Student: The target is an archaeal PepSY domain-containing protein, possibly just one domain of it, and the binder is a nanobody.

Target sequence: MEAEEALDKAIEFLEKRAGYYFHRLESISLKEGVWIIRFDVGIFAKEVVEVRIDDKTGRVIGFGKISRGA

Starting nanobody: QVQLVESGGGLVQAGGSLRLSCAASGRTSNNRAIGWFRQAPGKERESVAAISWSGGSTHYADSVKGRFTISRDNSKNTVYLQMNSLKPEDTAVYYCAASLKSDSGSERYYLYWGQGTQVTVSS

Folding the sequences together gives this model.
Amino acid sequence: MEAEEALDKAIEFLEKRAGYYFHRLESISLKEGVWIIRFDVGIFAKEVVEVRIDDKTGRVIGFGKISRGA
Amino acid sequence: QVQLVESGGGLVQAGGSLRLSCAASGRTSNNRAIGWFRQAPGKERESVAAISWSGGSTHYADSVKGRFTISRDNSKNTVYLQMNSLKPEDTAVYYCAASLKSDSGSERYYLYWGQGTQVTVSS
């Protein structure tokens, strides 16, 4: 799938399933058939979350927080 | 992945014109929009203008409509901002940025940013 499509699916998940309406794109990469998309969702301090999208199916296959500053 | 370099900034008198250039290189095939942003001292960075990577649609901040024109030269991977009828209020560092989203009036999906070019408009 294209990068824009993967990004759109990650944004939809972030807003509609995870409840993060305020976010900024931090990074996007494709590794071993998985889109790895990170967003800063912090309001006062940086807080990074990661959404993983399967390139073949377009499904979200992972979501979690990434250690800030780590 | 994408490198953006601004040029064309400088000092100009009110009522004058400048043309800014944004040269893109690297993996530009995923870009869906290029935008110009500006930041004046003590103010938040704001969107100025944006153009789709295909060149089909443009957007402008109300404060610059009729004075600024964004355009694209696909053969050179370059986006221009023609700034006419400049005012002291236009004084800022101007940044170009690239987005992966076609419909991106929002700074939050602009992943790649240039270093900025200073524009100073004197009275």
């Amino acid at each position: 799938m294209e990068a824009e499509e993967a990004l759109d699916k990650a944004i939809e998940f972030l807003e509609k399933r995870a409840g993060y309406y305020f976010h900024r794109l931090e990074s996007i990469s494709l590794k071993e058939g998985v889109w790895i998309i990170r967003f800063d969702v912090g309001i006062f301090a940086k807080e990074v979350v990661e959404v993983r999208i399967d390139d073949k199916t377009g499904r979200v296959i992972g979501f979690g927080k990434i250690s800030r500053g780590a | 992945q994408v490198q953006l370099v601004e040029s064309g900034g400088g000092l100009v008198q009110a009522g004058g014109s400048l043309r800014l250039s944004c040269a893109a290189s690297g993996r530009t095939s995923n870009n869906r929009a290029i935008g110009w942003f500006r930041q004046a001292p003590g103010k938040e960075r704001e969107s100025v203008a944006a153009i789709s990577w295909s060149g089909g649609s443009t957007h402008y901040a109300d404060s610059v409509k009729g004075r600024f024109t964004i355009s694209r030269d696909n053969s050179k991977n370059t986006v221009y901002l023609q700034m006419n009828s400049l005012k002291p209020e236009d004084t800022a560092v101007y940044y170009c940025a690239a987005s992966l989203k076609s419909d991106s009036g929002s700074e939050r999906y602009y992943l790649y940013w240039g270093q900025g070019t200073q524009v100073t408009v004197s009275s």

Where does the nanobody sit?

Tutor: It lies across a target helix bearing A3, E4, L7, D8 and I11, and along the neighbouring stretch from H23 to I28, mostly strand. CDR3 makes most of the contacts, with help from CDR1. Numbering is sequential along each chain, not by an antibody scheme. All structures and effects here come from computation, not experiment.

Student: Each mutant is compared with the best design so far, the incumbent, and every replacement is in the nanobody. Does Y109→W give the target a stronger partner?

Tutor: No, a much weaker one is predicted. Y109 rests against target I11 and H23 and hydrogen-bonds to H23. The mutant has no reliable pose. Tryptophan is bulkier and lacks the hydroxyl, so it may suit neither the space nor the histidine.

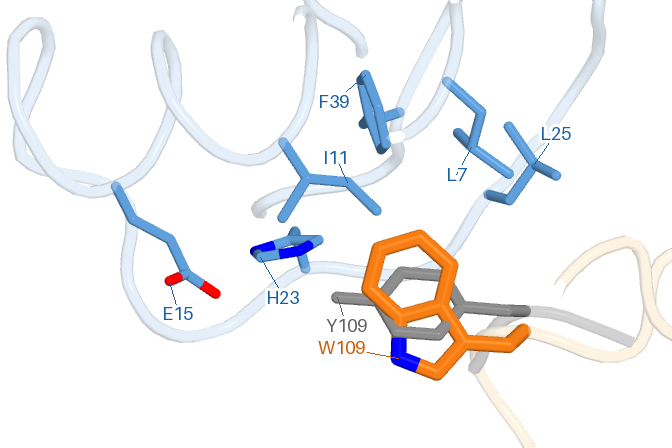
Y109→W laid onto the earlier pose near target I11 and H23, with the old side chain gray, the new one orange and target residues blue. Each close-up shows one of several predicted models, with close polar atoms joined by dashes; the text goes by what most predictions agree on, which may be fewer bonds.

Student: How would you rate S102→N with L111→F?

Tutor: Most likely very harmful to predicted binding. S102 hydrogen-bonds to target E4, partly through its backbone, and L111 lies along target L25, E26 and S27. Both replacements add bulk, and the mutant cannot be placed with confidence. Crowding is plausible at either position.

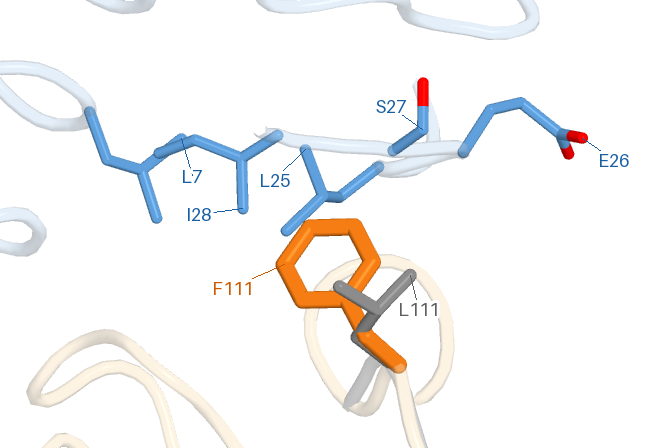
L111→F laid onto the earlier pose beside target L25 to I28.

Student: Does L100→F with G105→W weaken or strengthen the association?

Tutor: It strengthens it in the model, and this mutant becomes the incumbent. L100 touches target L7 and I28, whereas F100 touches A3 and I28. The ring may suit this nonpolar patch between helix and strand. Position 105 makes no steady contact before or after, but could affect the loop's shape, so neither replacement gets sole credit.

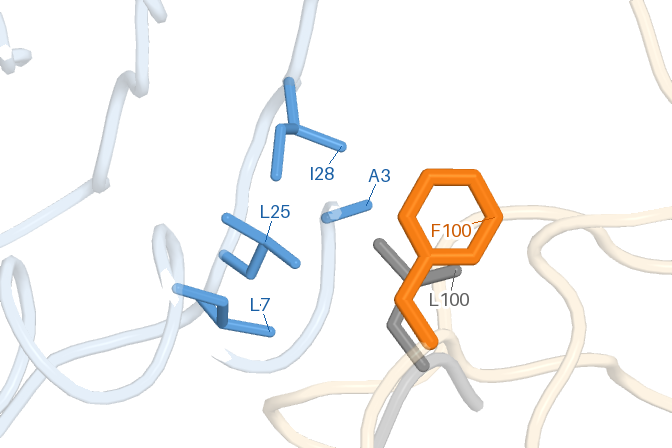
L100→F among target A3, L7, L25 and I28.

Student: Would R108→Y with L111→A strengthen the grip?

Tutor: No, the predicted grip is far weaker, with no dependable pose. R108 hydrogen-bonds to the backbone of target Y21, lies against H23 and R24, and pairs backbone to backbone with L25. L111 now covers target L25 through I28. Tyrosine lacks arginine's charge and flexibility, and alanine probably leaves the strand uncovered.

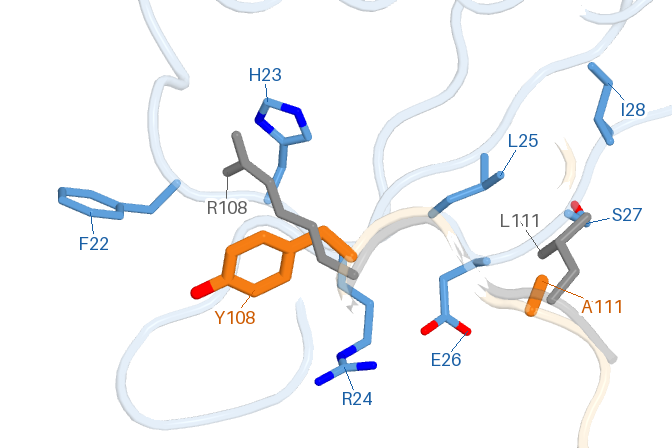
R108→Y and L111→A laid onto the earlier pose along target F22 to I28.

Student: Quick check on S102→T with R108→Y: gain, loss or wash?

Tutor: A large predicted loss, again without a trustworthy pose. Threonine keeps a hydroxyl, but its extra methyl might disturb the hydrogen bonds S102 makes to target E4. R108's hold on the target around H23 is also at stake, and the effects cannot be separated.

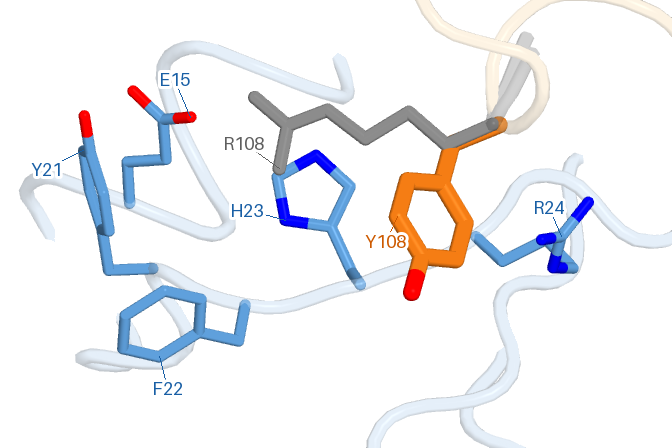
R108→Y laid onto the earlier pose near target E15 and Y21 to R24.

Student: How does K101→I affect recognition of the target?

Tutor: Predicted recognition suffers badly, and no convincing pose emerges. Lysine does double duty: its carbon chain lies against target L7 and I11, while its charged tip forms a salt bridge with D8. Isoleucine offers only the nonpolar part, on a shorter, branched frame, which probably explains the loss.

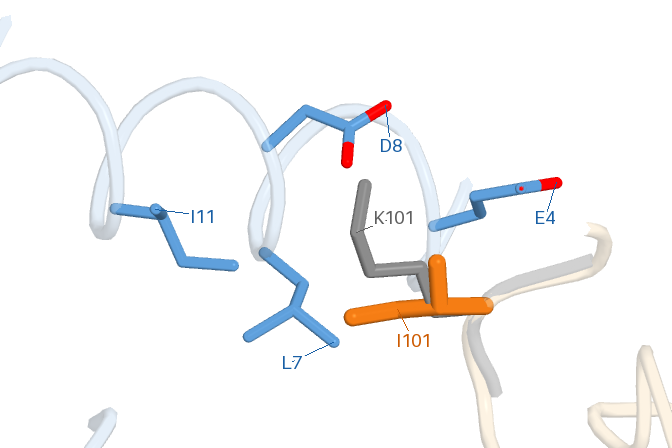
K101→I laid onto the earlier pose by target E4, L7, D8 and I11.

Student: Does F100→R with L111→R make a stronger partner than the incumbent?

Tutor: No, a far weaker one by prediction, with no settled pose. F100 meets target A3 and I28, and L111 meets L25 through I28. Although target E26 is nearby, much of this surface is nonpolar, and burying charges against it is probably costly.

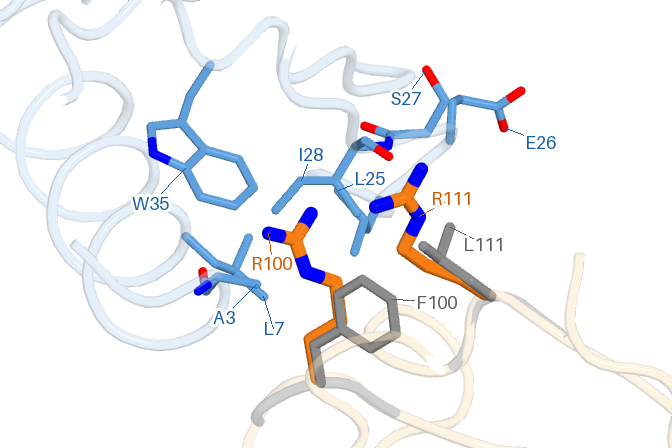
F100→R and L111→R laid onto the earlier pose near target A3, L7 and L25 to I28.

Student: What is your rating of F100→Y with L111→V?

Tutor: Very harmful, the prediction suggests. Y100 keeps the contacts with target A3 and I28, but V111 reaches only L25, giving up E26, S27 and I28. That points toward valine being too short, though tyrosine's added hydroxyl could carry its own cost.

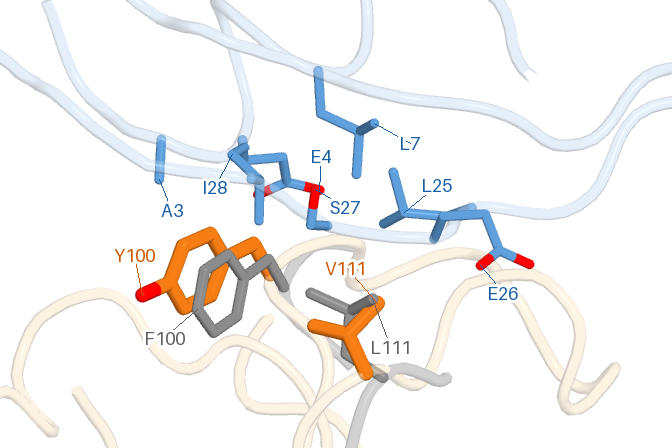
F100→Y and L111→V beside target A3, L7 and L25 to I28.

Student: Is the association weaker or stronger with I34→M?

Tutor: Stronger, as modelled, so M34 joins F100 and W105 in the incumbent. Neither isoleucine nor methionine at this CDR1 position steadily touches the target, so contacts do not explain the gain. A change in the nanobody's internal packing is one possibility.

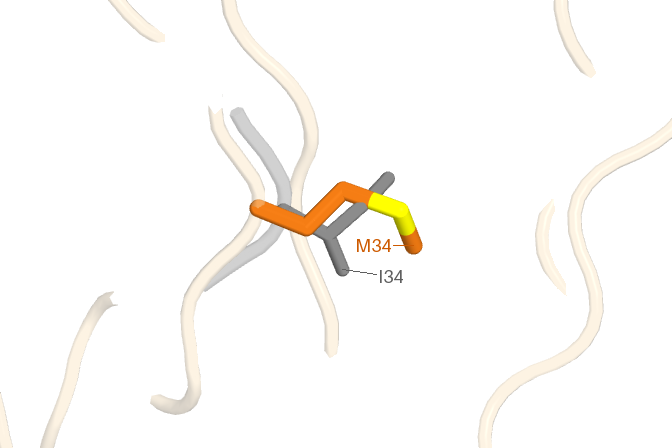
I34→M, with no target residue close enough to be drawn.

Student: Would Y109→W together with L111→F tighten the grip?

Tutor: No, it is expected to loosen greatly, and the pose is uncertain. The incumbent has Y109 against target I11 and H23, and L111 along L25 to S27. Tryptophan already fares badly alone, and a larger ring at 111 does not rescue it.

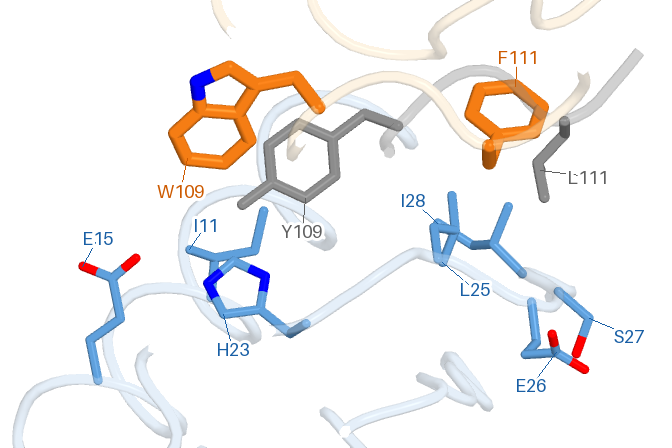
Y109→W and L111→F near target I11, H23 and L25 to I28.

Student: And R108→Y on its own: gain, loss or wash?

Tutor: A large computed loss. Tyrosine keeps the backbone pairing with target L25 and contact with R24, and picks up F22. But it loses the salt bridge R108 makes here with target E15, the hydrogen bond to Y21's backbone and the contact with H23. Backbone pairing appears insufficient without arginine's long, charged side chain.

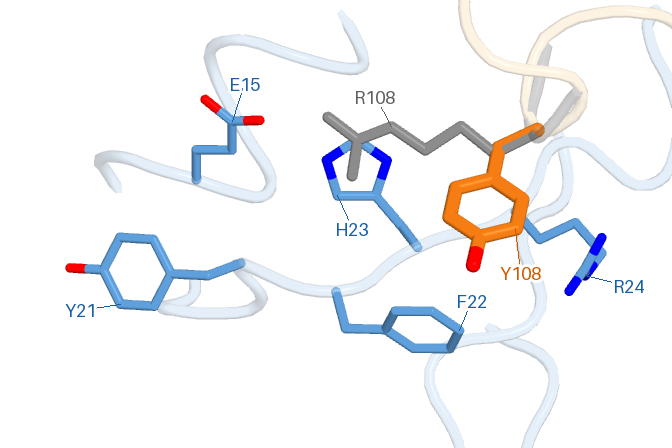
R108→Y beside target E15 and Y21 to R24.

Student: What do D103→N and E107→D together do to recognition?

Tutor: Predicted recognition improves, and both enter the incumbent. E107 lies against target R24 and forms a salt bridge with it. The shorter D107 keeps just the bridge. Position 103 has no steady contact either way. Aspartate may hold the bridge with less flexibility, or removing the charge at 103 may help, but the contacts reveal no clear cause.

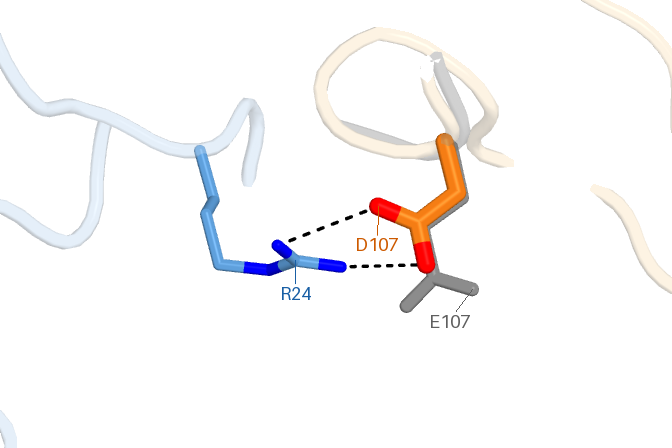
E107→D beside target R24.

Student: Does Y109→L give the target a stronger partner?

Tutor: No, the modelled partner is much weaker. Leucine only grazes target I11 and L25, and tyrosine's contact and hydrogen bond with H23 disappear. The nanobody's K101 also loses touch with target I11. Since both tryptophan and leucine fare badly, the site seems to need tyrosine's particular size and polarity.

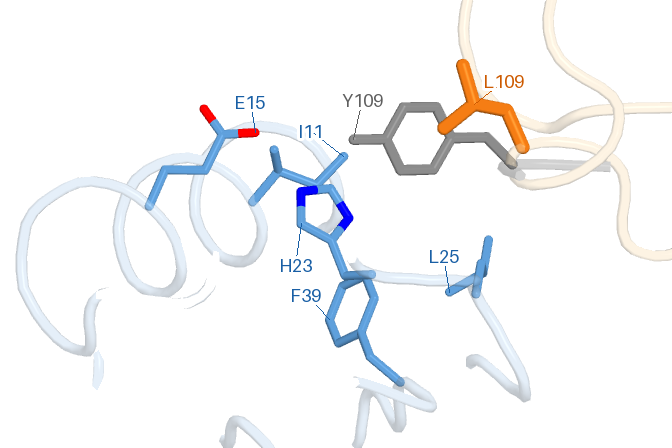
Y109→L near target I11, H23 and L25.

Student: How do you rate R108→N with L111→I?

Tutor: Most likely very damaging to computed binding. N108 keeps the backbone pairing with target L25 and hydrogen-bonds to H23's backbone, but gives up the E15 salt bridge and the packing against H23 and R24. I111, like valine, touches only target L25, losing E26 and S27. Both replacements seem to fall short in reach, and either could be responsible.

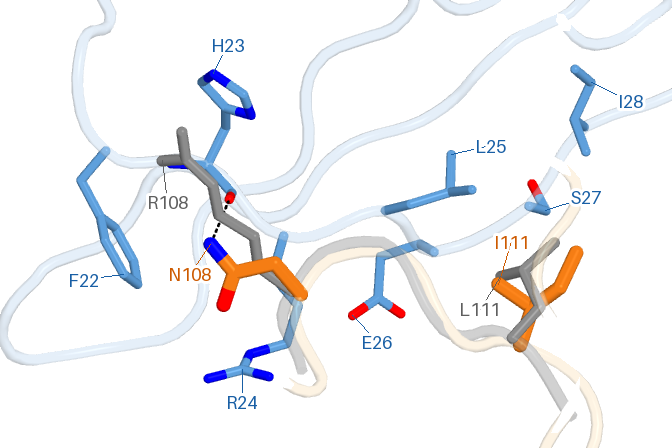
R108→N and L111→I along target F22 to I28.

Student: Does N30→P with R108→Y weaken or strengthen the association?

Tutor: It weakens it sharply in the prediction, leaving no credible pose. N30 touches target A3, and proline might distort CDR1. But R108→Y, which sacrifices the bridge to target E15, is already costly alone, so this says little about proline.

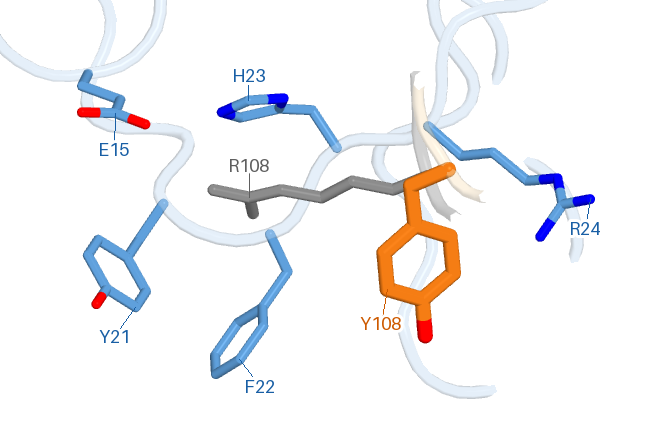
R108→Y laid onto the earlier pose by target E15 and Y21 to R24.

Student: Would F100→V strengthen the grip?

Tutor: No, predicted binding stays roughly where it is, and the incumbent keeps F100. Valine retains target A3 but loses I28, while the nanobody's K101 gains contact with target L7, perhaps compensating. So an aromatic ring does not appear essential here.

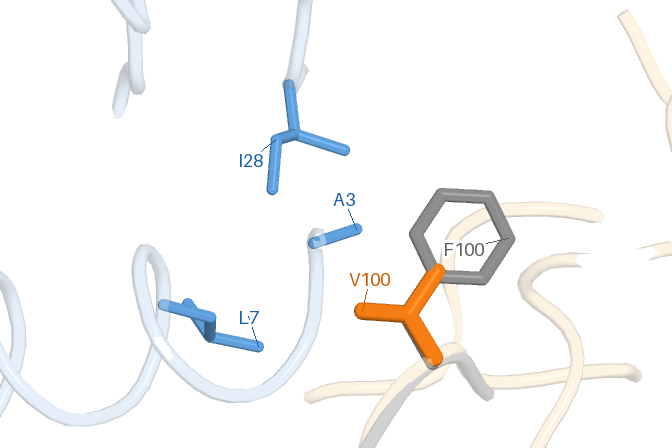
F100→V near target A3, L7 and I28.

Student: N30→V: gain, loss or wash?

Tutor: A large loss is predicted. N30 touches target A3, whereas valine makes no steady contact. That small change hardly explains so large a drop. Asparagine may also support a CDR1 shape that branched valine disfavors.

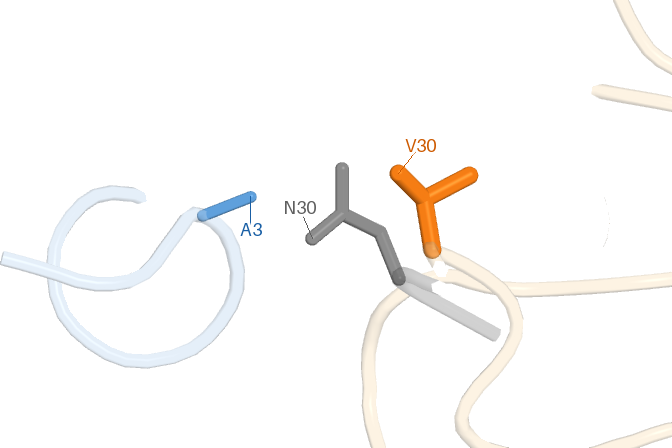
N30→V near target A3.

Student: How is recognition affected by N30→D with L111→A?

Tutor: It suffers greatly in the model, and no pose is reliable. Aspartate puts a negative charge where N30 meets target A3, near the acidic E2 and E4. Alanine is probably too small to replace L111 along target L25 to S27. Either could cause the loss.

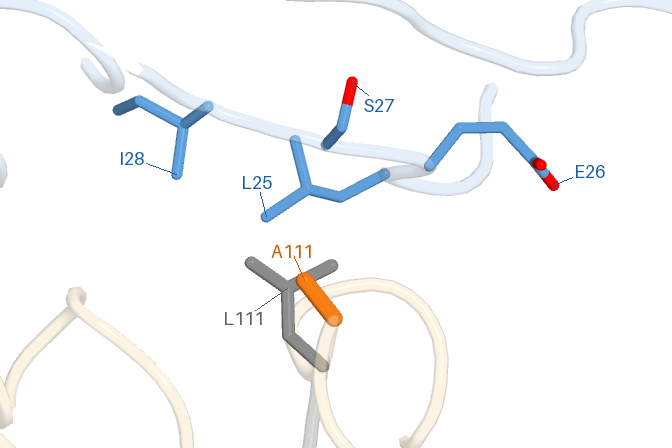
L111→A laid onto the earlier pose beside target L25 to I28.

Student: Which design comes out best overall?

Tutor: The incumbent carrying I34→M, L100→F, D103→N, G105→W and E107→D. Its predicted binding is far better than the starting nanobody's, and its modelled interface is confident.

Final nanobody: QVQLVESGGGLVQAGGSLRLSCAASGRTSNNRAMGWFRQAPGKERESVAAISWSGGSTHYADSVKGRFTISRDNSKNTVYLQMNSLKPEDTAVYYCAASFKSNSWSDRYYLYWGQGTQVTVSS

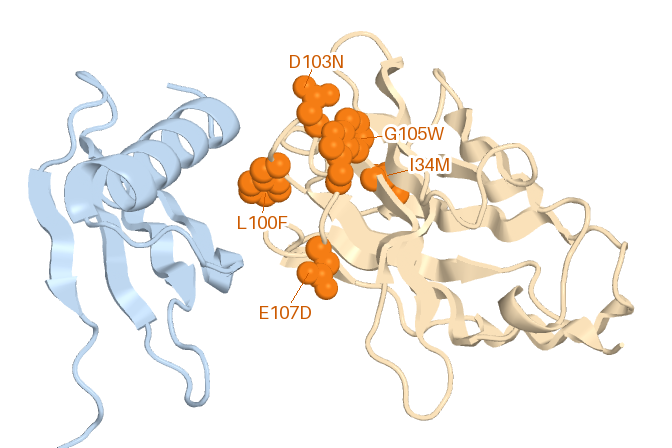
The whole final complex, with the target pale blue, the nanobody pale orange and side chains that differ from the start as orange spheres.

Student: So what does this target want from a binder?

Tutor: The predictions favor charged partners around a nonpolar centre. On the nanobody, they favor long, positive side chains at K101, for target D8 and I11, and at R108, for target E15, H23 and R24, with its backbone paired to L25. They favor tyrosine at 109 against target I11 and H23, asparagine at 30 beside target A3, and a nonpolar residue at 100, where phenylalanine and valine do about equally well.

Leucine at 111 along the target strand and serine at 102 by target E4 look worth keeping, though both are only ever changed alongside another position. Salt bridges from D107 to target R24 and from R32 to target E2 and E4 complete the interface, while the framework's R45 sits near the like-charged target R24, a possible liability.

The predictions argue against removing the charges at 101 or 108, exchanging Y109 for tryptophan or leucine, putting valine at 30 and, less certainly, reshaping L111 or placing arginines at 100 and 111. They favor preserving the main contacts and making changes around them, as with methionine at 34.